The target is a nucleotidyltransferase from Marinilabiliaceae, possibly one domain of a larger protein.

Target sequence: MNIDIRWQQRFENYEKAYGRLNVALMISNPSDTERAGIIQFFEITIELAWKTLKDFLISEGFEIKSPREAIKIAFQNGYINNGNTWIDALNNRNLSVHTYDEEMAIELTEKIRVHYFPLLTSFKTWGEQQISQ

Starting binder, a 69-residue minibinder: MSSKDALEILKGLKEIFEAIAKLDAPDGKPEEFKEKLKEFEKKIEEAIDNDDNDEIVKLIYEFSKAFLQ

Predicted starting complex, target first:
């Protein structure tokens, strides 16, 4: 059970982070504090997404050494769509302390809501289907 | 702006990081991780008590660094 189920255990953590991000994105006109929360939930969710995908690809026999490589291989094998949007989302993770710049935080929050969250929803659906076969 | 918003966000972050620690903790330092969570929780509570919204926002942005390295 332990050898090839690591991606499923990480996917459970992904679902928790996704759920918190989902609820946070329902806030209309978020405050500075709420935008910080949305961005932190996003950063955790995207990190868990690519690590889950990495664990899955390793279980399929691939060698994965980076987030960009995981996205590329997954896209080439039809496990995910919108590879460029995935790369863009990964580039916007790990913003520094100055991300509490209000203009940057507003812009990133809207990118998360409009472009990245649908990607994360599709990944959630994909993972659920892999587990249920 | 609201202290309720900050506490709800902290609750969510804490739950997620506790779940992550259960999966990855065998090779990590779970006591140090738990202590760091207590330190962040205390700092946010102090910032709320001081009505220091800028510090609250700063602490929230810094929270994931303990997780993501």
């Amino acid at each position: 059970m332990n050898i090839d189920i690591r991606w499923q255990q990480r996917f459970e953590n992904y679902e928790k982070a996704y759920g918190r991000l989902n609820v946070a994105l329902m806030i209309s006109n978020p405050s500075d504090t709420e935008r910080a929360g949305i961005i932190q939930f996003f950063e955790i969710t995207i990190e868990l997404a690519w690590k889950t995908l990495k664990d899955f690809l390793i279980s399929e026999g691939f060698e994965i050494k980076s987030p960009r490589e995981a996205i590329k291989i997954a896209f080439q094998n039809g496990y995910i769509n919108n590879g460029n949007t995935w790369i863009d989302a990964l580039n916007n993770r790990n913003l520094s302390v100055h991300t509490y710049d209000e203009e940057m935080a507003i812009e990133l929050t809207e990118k998360i809501r409009v472009h990245y969250f649908p990607l994360l929803t599709s990944f959630k659906t994909w993972g659920e289907q892999q587990i249920s076969q | 702006m609201s202290s309720k918003d900050a506490l709800e966000i902290l609750k969510g972050l804490k739950e997620i990081f506790e779940a992550i620690a259960k999966l990855d903790a065998p090779d990590g330092k779970p006591e140090e991780f738990k202590e760091k969570l207590k330190e962040f929780e205390k700092k946010i509570e102090e910032a709320i008590d001081n009505d220091d919204n800028d510090e609250i926002v700063k602490l929230i942005y810094e929270f994931s660094k303990a997780f993501l390295q």

The site is a mostly helical face. Target Ala36, Gly37, Phe41 and Ile44 offer nonpolar surface, interrupted by Gln40 and bordered by Arg6, Arg10, Arg20 and Tyr100. The binder meets it with its first and third helices. All structures here are computed, and the effect of each sequence change is inferred from those predictions, not measured. Each variant is compared with the parent sequence, the best design up to that point.

## Variant 1

K11D, E15K and F17R alter the first helix. Binder Lys11 grazes target Arg20, Glu15 forms a salt bridge with that arginine, and Phe17 rests on target Ile44. Under these substitutions, predicted affinity falls sharply. No reliable pose emerges. Plausibly, Lys15 repels the target arginine and Arg17 brings charge into a nonpolar contact.

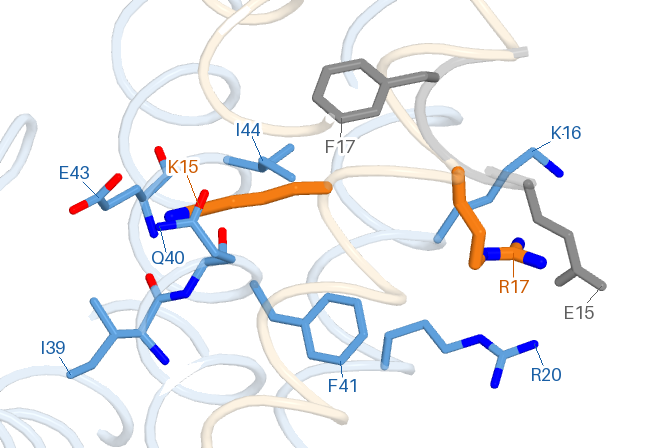
F17R and E15K laid onto the parent's pose near target Arg20 and Ile44, with old side chains gray, new ones orange and target residues blue. These views use one predicted model apiece and draw its polar contacts as dashes; the discussion ignores those that don't recur across predictions.

## Variant 2

L23F and I60F enlarge two hydrophobic residues: Leu23 lies against target Gln9 and Arg10, and Ile60 against target Ala36. Relative to the parent, this is predicted to be a roughly equivalent binder. Phe23 additionally reaches target Arg6, and Phe60 target Thr33. Losses elsewhere, including binder Asp24's salt bridge to target Arg6, may offset the added packing.

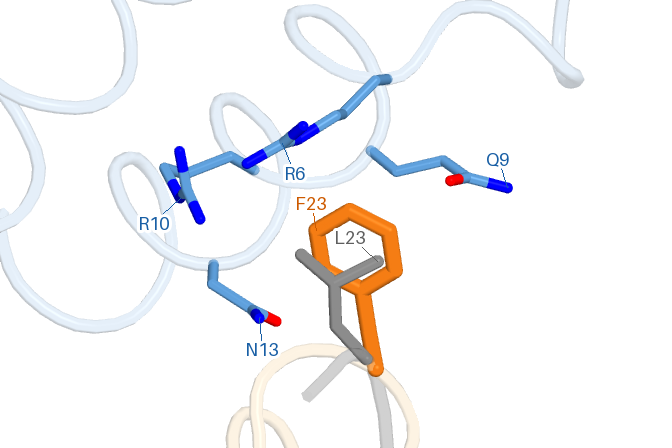
L23F beside target Arg6, Gln9 and Arg10.

## Variant 3

The substitutions are E8W, I16F, Y61I and L68H. Glu8 pairs with target Arg20, Ile16 contacts target Ala17, Arg20 and Phe41, and Leu68 meets target Glu47. Tyr61 lies among target Ala36, Ile39, Thr99 and Tyr100, hydrogen bonding to the Thr99 backbone. Were the binder to adopt all four, a large loss of binding would be expected.

Trp8, Phe16 and His68 all reach more target residues, but the Glu8 salt bridge and Tyr61's hydrogen bonds disappear. No single cause is separable, though extra contacts evidently need not mean a better fit.

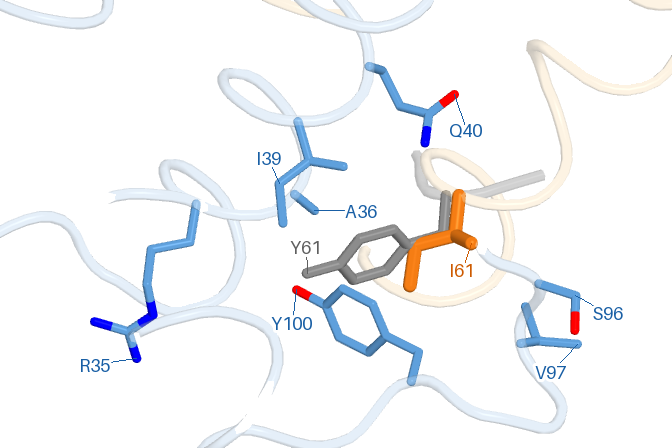
Y61I near target Ala36, Ile39 and Tyr100.

## Variant 4

I16K, I20R and I60E introduce charges, and Y61W enlarges the ring beside target Tyr100. The three isoleucines touch target Phe41, Leu48 and Ala36, respectively. This combination greatly weakens predicted binding. The model cannot place the binder with confidence, probably because burying charges against nonpolar surface costs them their hydration.

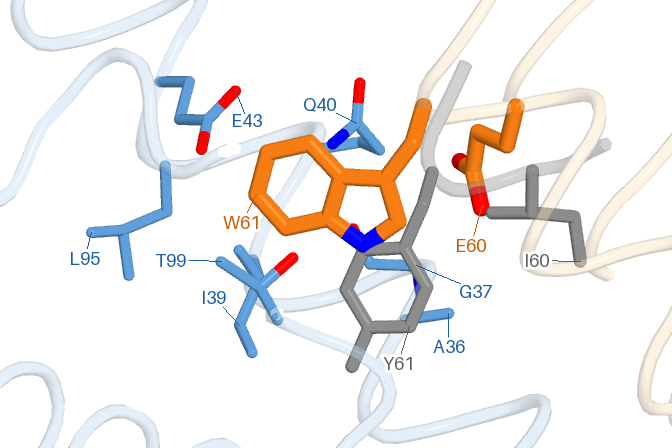
Y61W and I60E laid onto the parent's pose near target Ala36, Ile39 and Gln40.

## Variant 5

Next come E15I, V57R, Y61L and F63Y. Glu15 pairs with target Arg20, Val57 sits on target Asp32 and Thr33, Tyr61 contacts target Tyr100, and Phe63 skims target Gln40. This variant is modelled to bind far more loosely. Again there is no dependable pose; losing the salt bridge and crowding a long arginine into valine's place are possible reasons.

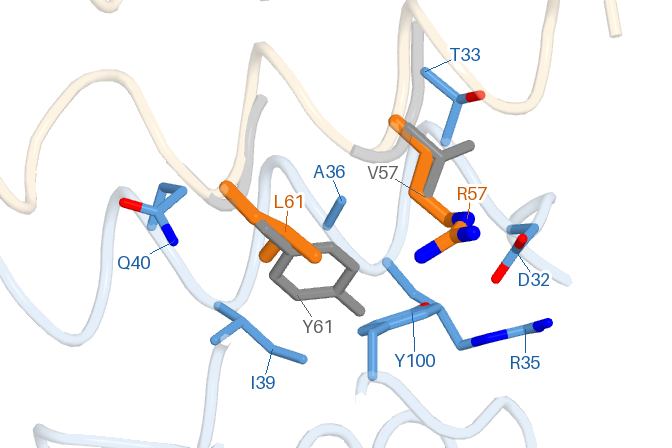
Y61L and V57R near target Asp32, Thr33 and Tyr100.

## Variant 6

K4M changes a loop lysine with no lasting target contact, and V57I extends the valine on target Asp32 and Thr33. With this pair, computed affinity rises, and the variant becomes the parent.

Met4 settles among target Ala24, Ile27, Gly37 and Phe41, and its backbone hydrogen bonds to target Glu34. Binder Asp5 no longer sits close to that like-charged glutamate. Ile57 keeps the same partners, so the newly covered hydrophobic patch is the likelier explanation, although the substitutions are not tested separately.

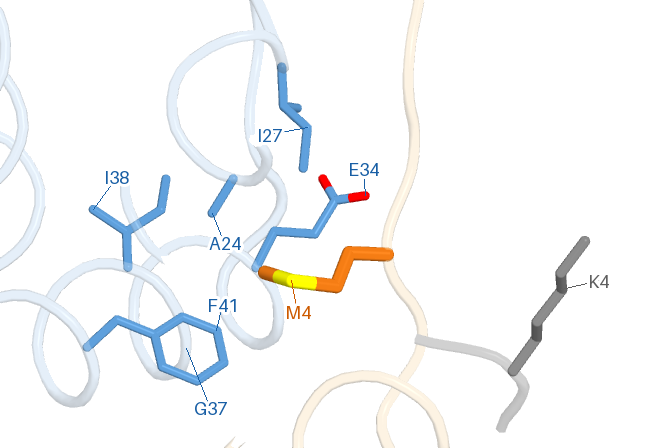
K4M near target Ala24, Ile27 and Phe41, with the old binder laid onto the new pose.

## Variant 7

S2N and F17L accompany L23F and I60F. Ser2 touches target Met26, Phe17 target Ile44, Leu23 target Met1, Gln9 and Arg10, and Ile60 target Ala36. Compared with the parent, this is a better predicted binder, and all four substitutions carry forward.

Phe23 reaches target Arg6, while Phe60 adds target Thr33 and a backbone hydrogen bond to target Gln40. Asn2 and Leu17 make little contact. Since the phenylalanine pair was neutral in variant 2, the gain may depend on the other substitutions or the new background.

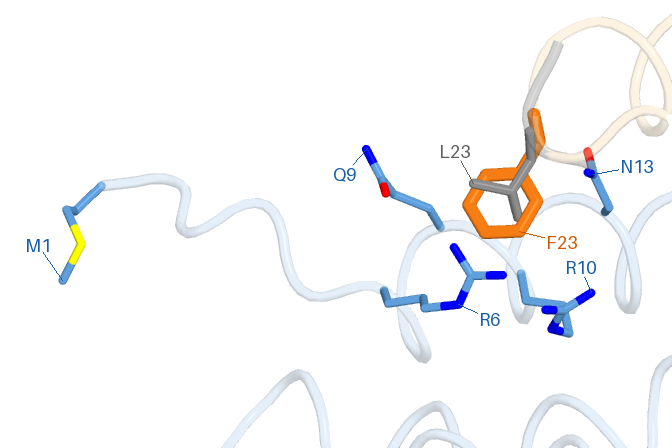
L23F among target Met1, Arg6, Gln9 and Arg10.

## Variant 8

This variant combines I16L, A19L and Y61G. Ile16 contacts target Ala17, Arg20 and Phe41; Ala19 touches target Lys16; Tyr61 now lies on target Ala36, Ile39 and Leu95. Adopting them would leave predicted binding about unchanged. Leu16 adds target Lys16 and Ile44, Leu19 stays on target Lys16, and Gly61 contributes almost no contact. Either the tyrosine is dispensable in this parent, or the leucines compensate.

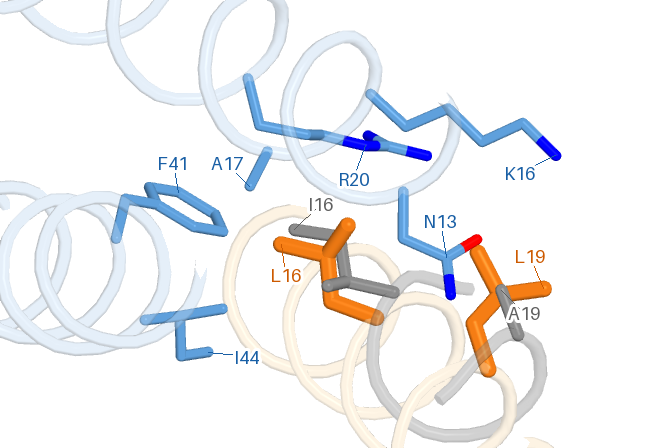
I16L and A19L near target Lys16, Phe41 and Ile44.

## Variant 9

The substitutions are N2E, M4L, I16T and I57V. Asn2 brushes target Ile27 and Glu34, Met4 and Ile16 both reach target Phe41, and Ile57 covers target Asp32 and Thr33. Together they weaken predicted binding. Val57 keeps its partners, but Leu4 and Thr16 both lose target Phe41, and Thr16 also loses target Arg20. Poorer coverage of the aromatic ring is a reasonable explanation.

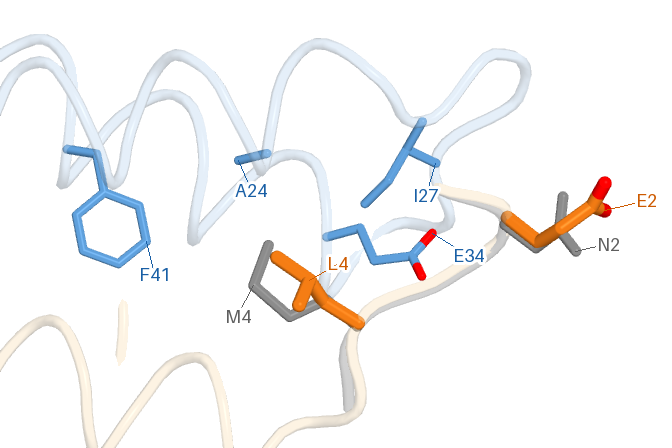
M4L and N2E near target Ile27, Glu34 and Phe41.

## Variant 10

G12Q adds a side chain where glycine only just meets target Arg20 and Phe41, and A19L enlarges the alanine on target Lys16. The variant is expected to bind much like the parent. Gln12 packs against both of its target neighbors, but position 19 loses its backbone hydrogen bond to target Asn13. There seems to be room here, with little net reward for filling it.

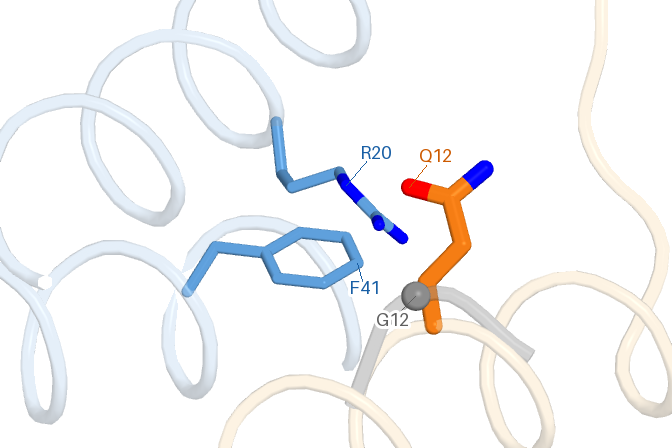
G12Q beside target Arg20 and Phe41.

## Variant 11

Here the substitutions are L13V, I56L, K58G and F60Y. Leu13 contacts target Gln40 and Phe41, Ile56 and Lys58 lie at the interface's fringe, and Phe60 covers target Thr33 and Ala36. Under this set, modelled affinity drops steeply. Val13 retains its partners with a shorter side chain, while Tyr60 scarcely meets the target. Its hydroxyl may fit poorly, and valine and glycine may also destabilize the helices.

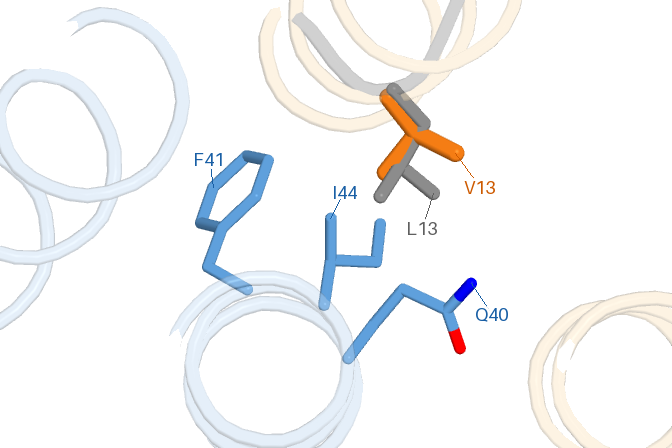
L13V beside target Gln40, Phe41 and Ile44.

## Variant 12

A6P changes an alanine that grazes target Thr33, and D49A a second-helix aspartate that makes no steady target contact. The result is an approximately equivalent binder in the prediction. Neither new residue engages the target. Proline is probably tolerated because it falls at the start of a helix.

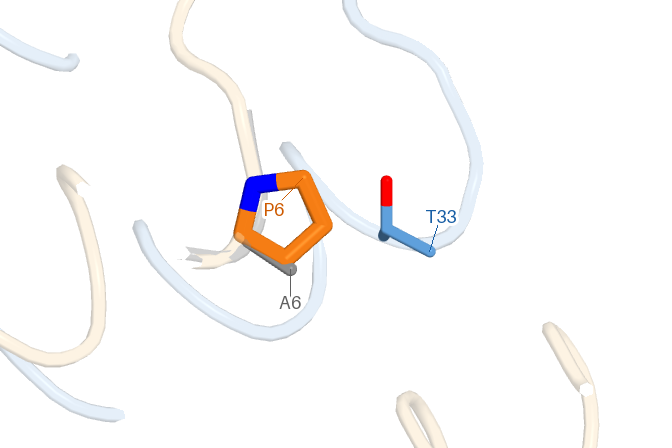
A6P near target Thr33.

## Variant 13

I16L reshapes the side chain on target Ala17, Arg20 and Phe41, while E35K reverses a charge away from the interface. With both, little change in binding would be expected. Leu16 again extends to target Lys16 and Ile44, and Lys35 makes no lasting contact. Leucine appears to be an acceptable alternative without a clear advantage here.

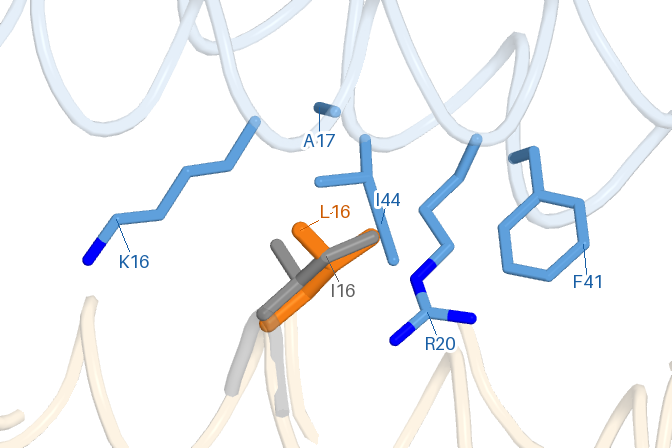
I16L among target Lys16, Phe41 and Ile44.

## Variant 14

F23I removes the ring on target Arg6, Gln9 and Arg10, and K58G removes a lysine that skims target Val97. The pair leaves predicted binding essentially as it is. Ile23 keeps only target Gln9, and Gly58 has no steady partner. Neither original side chain seems essential, which makes K58G a less likely culprit in variant 11.

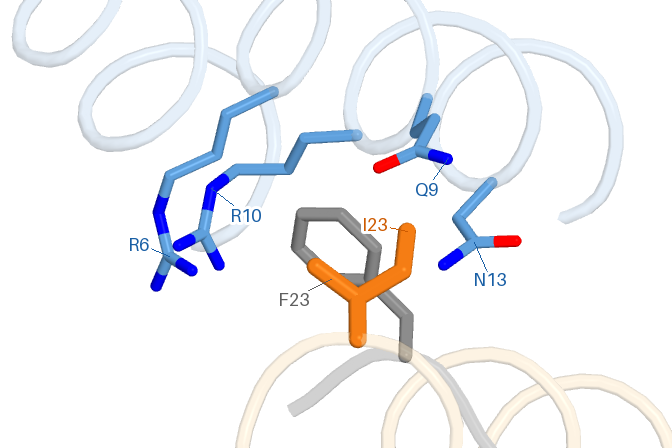
F23I near target Arg6, Gln9 and Arg10.

## Variant 15

K11R and K58R exchange peripheral lysines, while F60I and Y61R replace the two rings that share target Ala36. This variant is computed to bind more loosely. Arg11 and Arg58 find no stable partner, Ile60 loses target Thr33, and Arg61 trades target Ile39 and Leu95 for Tyr100. Binder Asp24 also loses its salt bridge to target Arg6. Thinner hydrophobic packing may contribute.

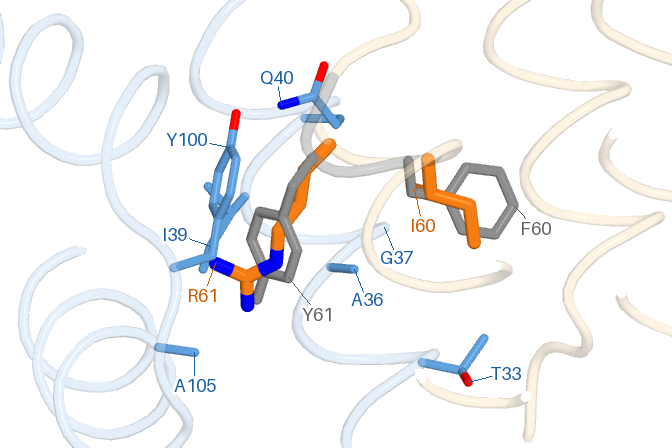
Y61R and F60I near target Thr33, Ala36 and Tyr100.

## Variant 16

The substitutions are M4H, K11W, F23D and Y61L. Met4 covers target Ala24, Ile27 and Phe41, Lys11 is free of the target, Phe23 meets target Arg6, Gln9 and Arg10, and Tyr61 lies on target Ala36, Ile39 and Leu95. Predicted affinity falls a long way.

His4 disengages, Trp11 and Asp23 hardly reach the target, and Leu61 touches only target Tyr100. Binder Asp5 returns to the vicinity of target Glu34. Undoing the contacts gained in variant 6 probably accounts for part of the loss.

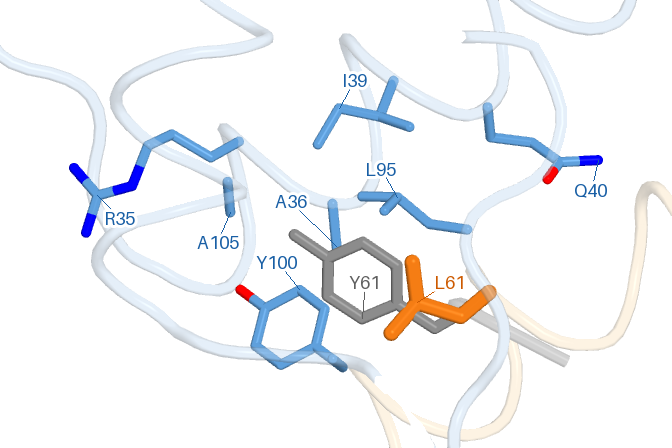
Y61L near target Ala36, Ile39 and Tyr100.

## Variant 17

I16L and Y61G are joined by S64V. Ile16 contacts target Ala17, Arg20 and Phe41, and Tyr61 target Ala36, Ile39 and Leu95. Ser64 touches target Glu43 and makes a backbone hydrogen bond to target Gln40. Against the parent, this is a better predicted binder, and all three substitutions are kept.

Val64, Leu16 and Leu17 now converge on target Ile44, while Phe60 loses its contacts. Because I16L and Y61G brought no gain in variant 8, valine's added nonpolar surface is the likeliest difference, though it may need the other two.

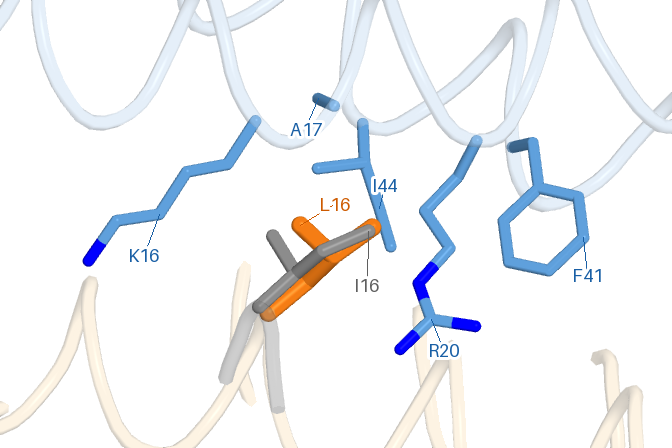
I16L among target Ala17, Phe41 and Ile44.

## What the target wants

Variant 17 is the best design overall, with a confidently modelled interface and far better predicted binding than the start. It carries S2N, K4M, I16L, F17L, L23F, V57I, I60F, Y61G and S64V.

Final sequence: MNSMDALEILKGLKELLEAIAKFDAPDGKPEEFKEKLKEFEKKIEEAIDNDDNDEIIKLFGEFVKAFLQ

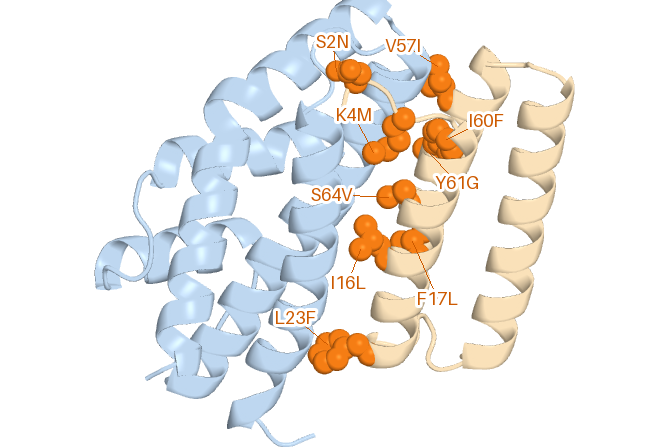
The final complex, with the target pale blue, the binder pale orange and side chains that differ from the start as orange spheres.

The predictions favor a hydrophobic center. Binder Leu13 and Leu16 cover target Phe41, while Leu16, Leu17, Val64 and Leu68 gather around target Ile44. They also favor methionine at binder position 4, near target Ala24, and retain isoleucines at 9 and 57 on target Thr33 and at 20 on target Leu48. At the rim, binder Glu15 pairs with target Arg20, and Asp24 with target Arg6 and Arg10. Binder position 23 accepts several hydrophobic side chains, and 61 can be glycine in the later designs.

The predictions discourage charged or polar replacements at binder positions 16, 17, 20 and 60, replacing Met4, and giving up the acidic partners of the target's arginines. These cautions come from combined substitutions, so each individual preference remains an inference.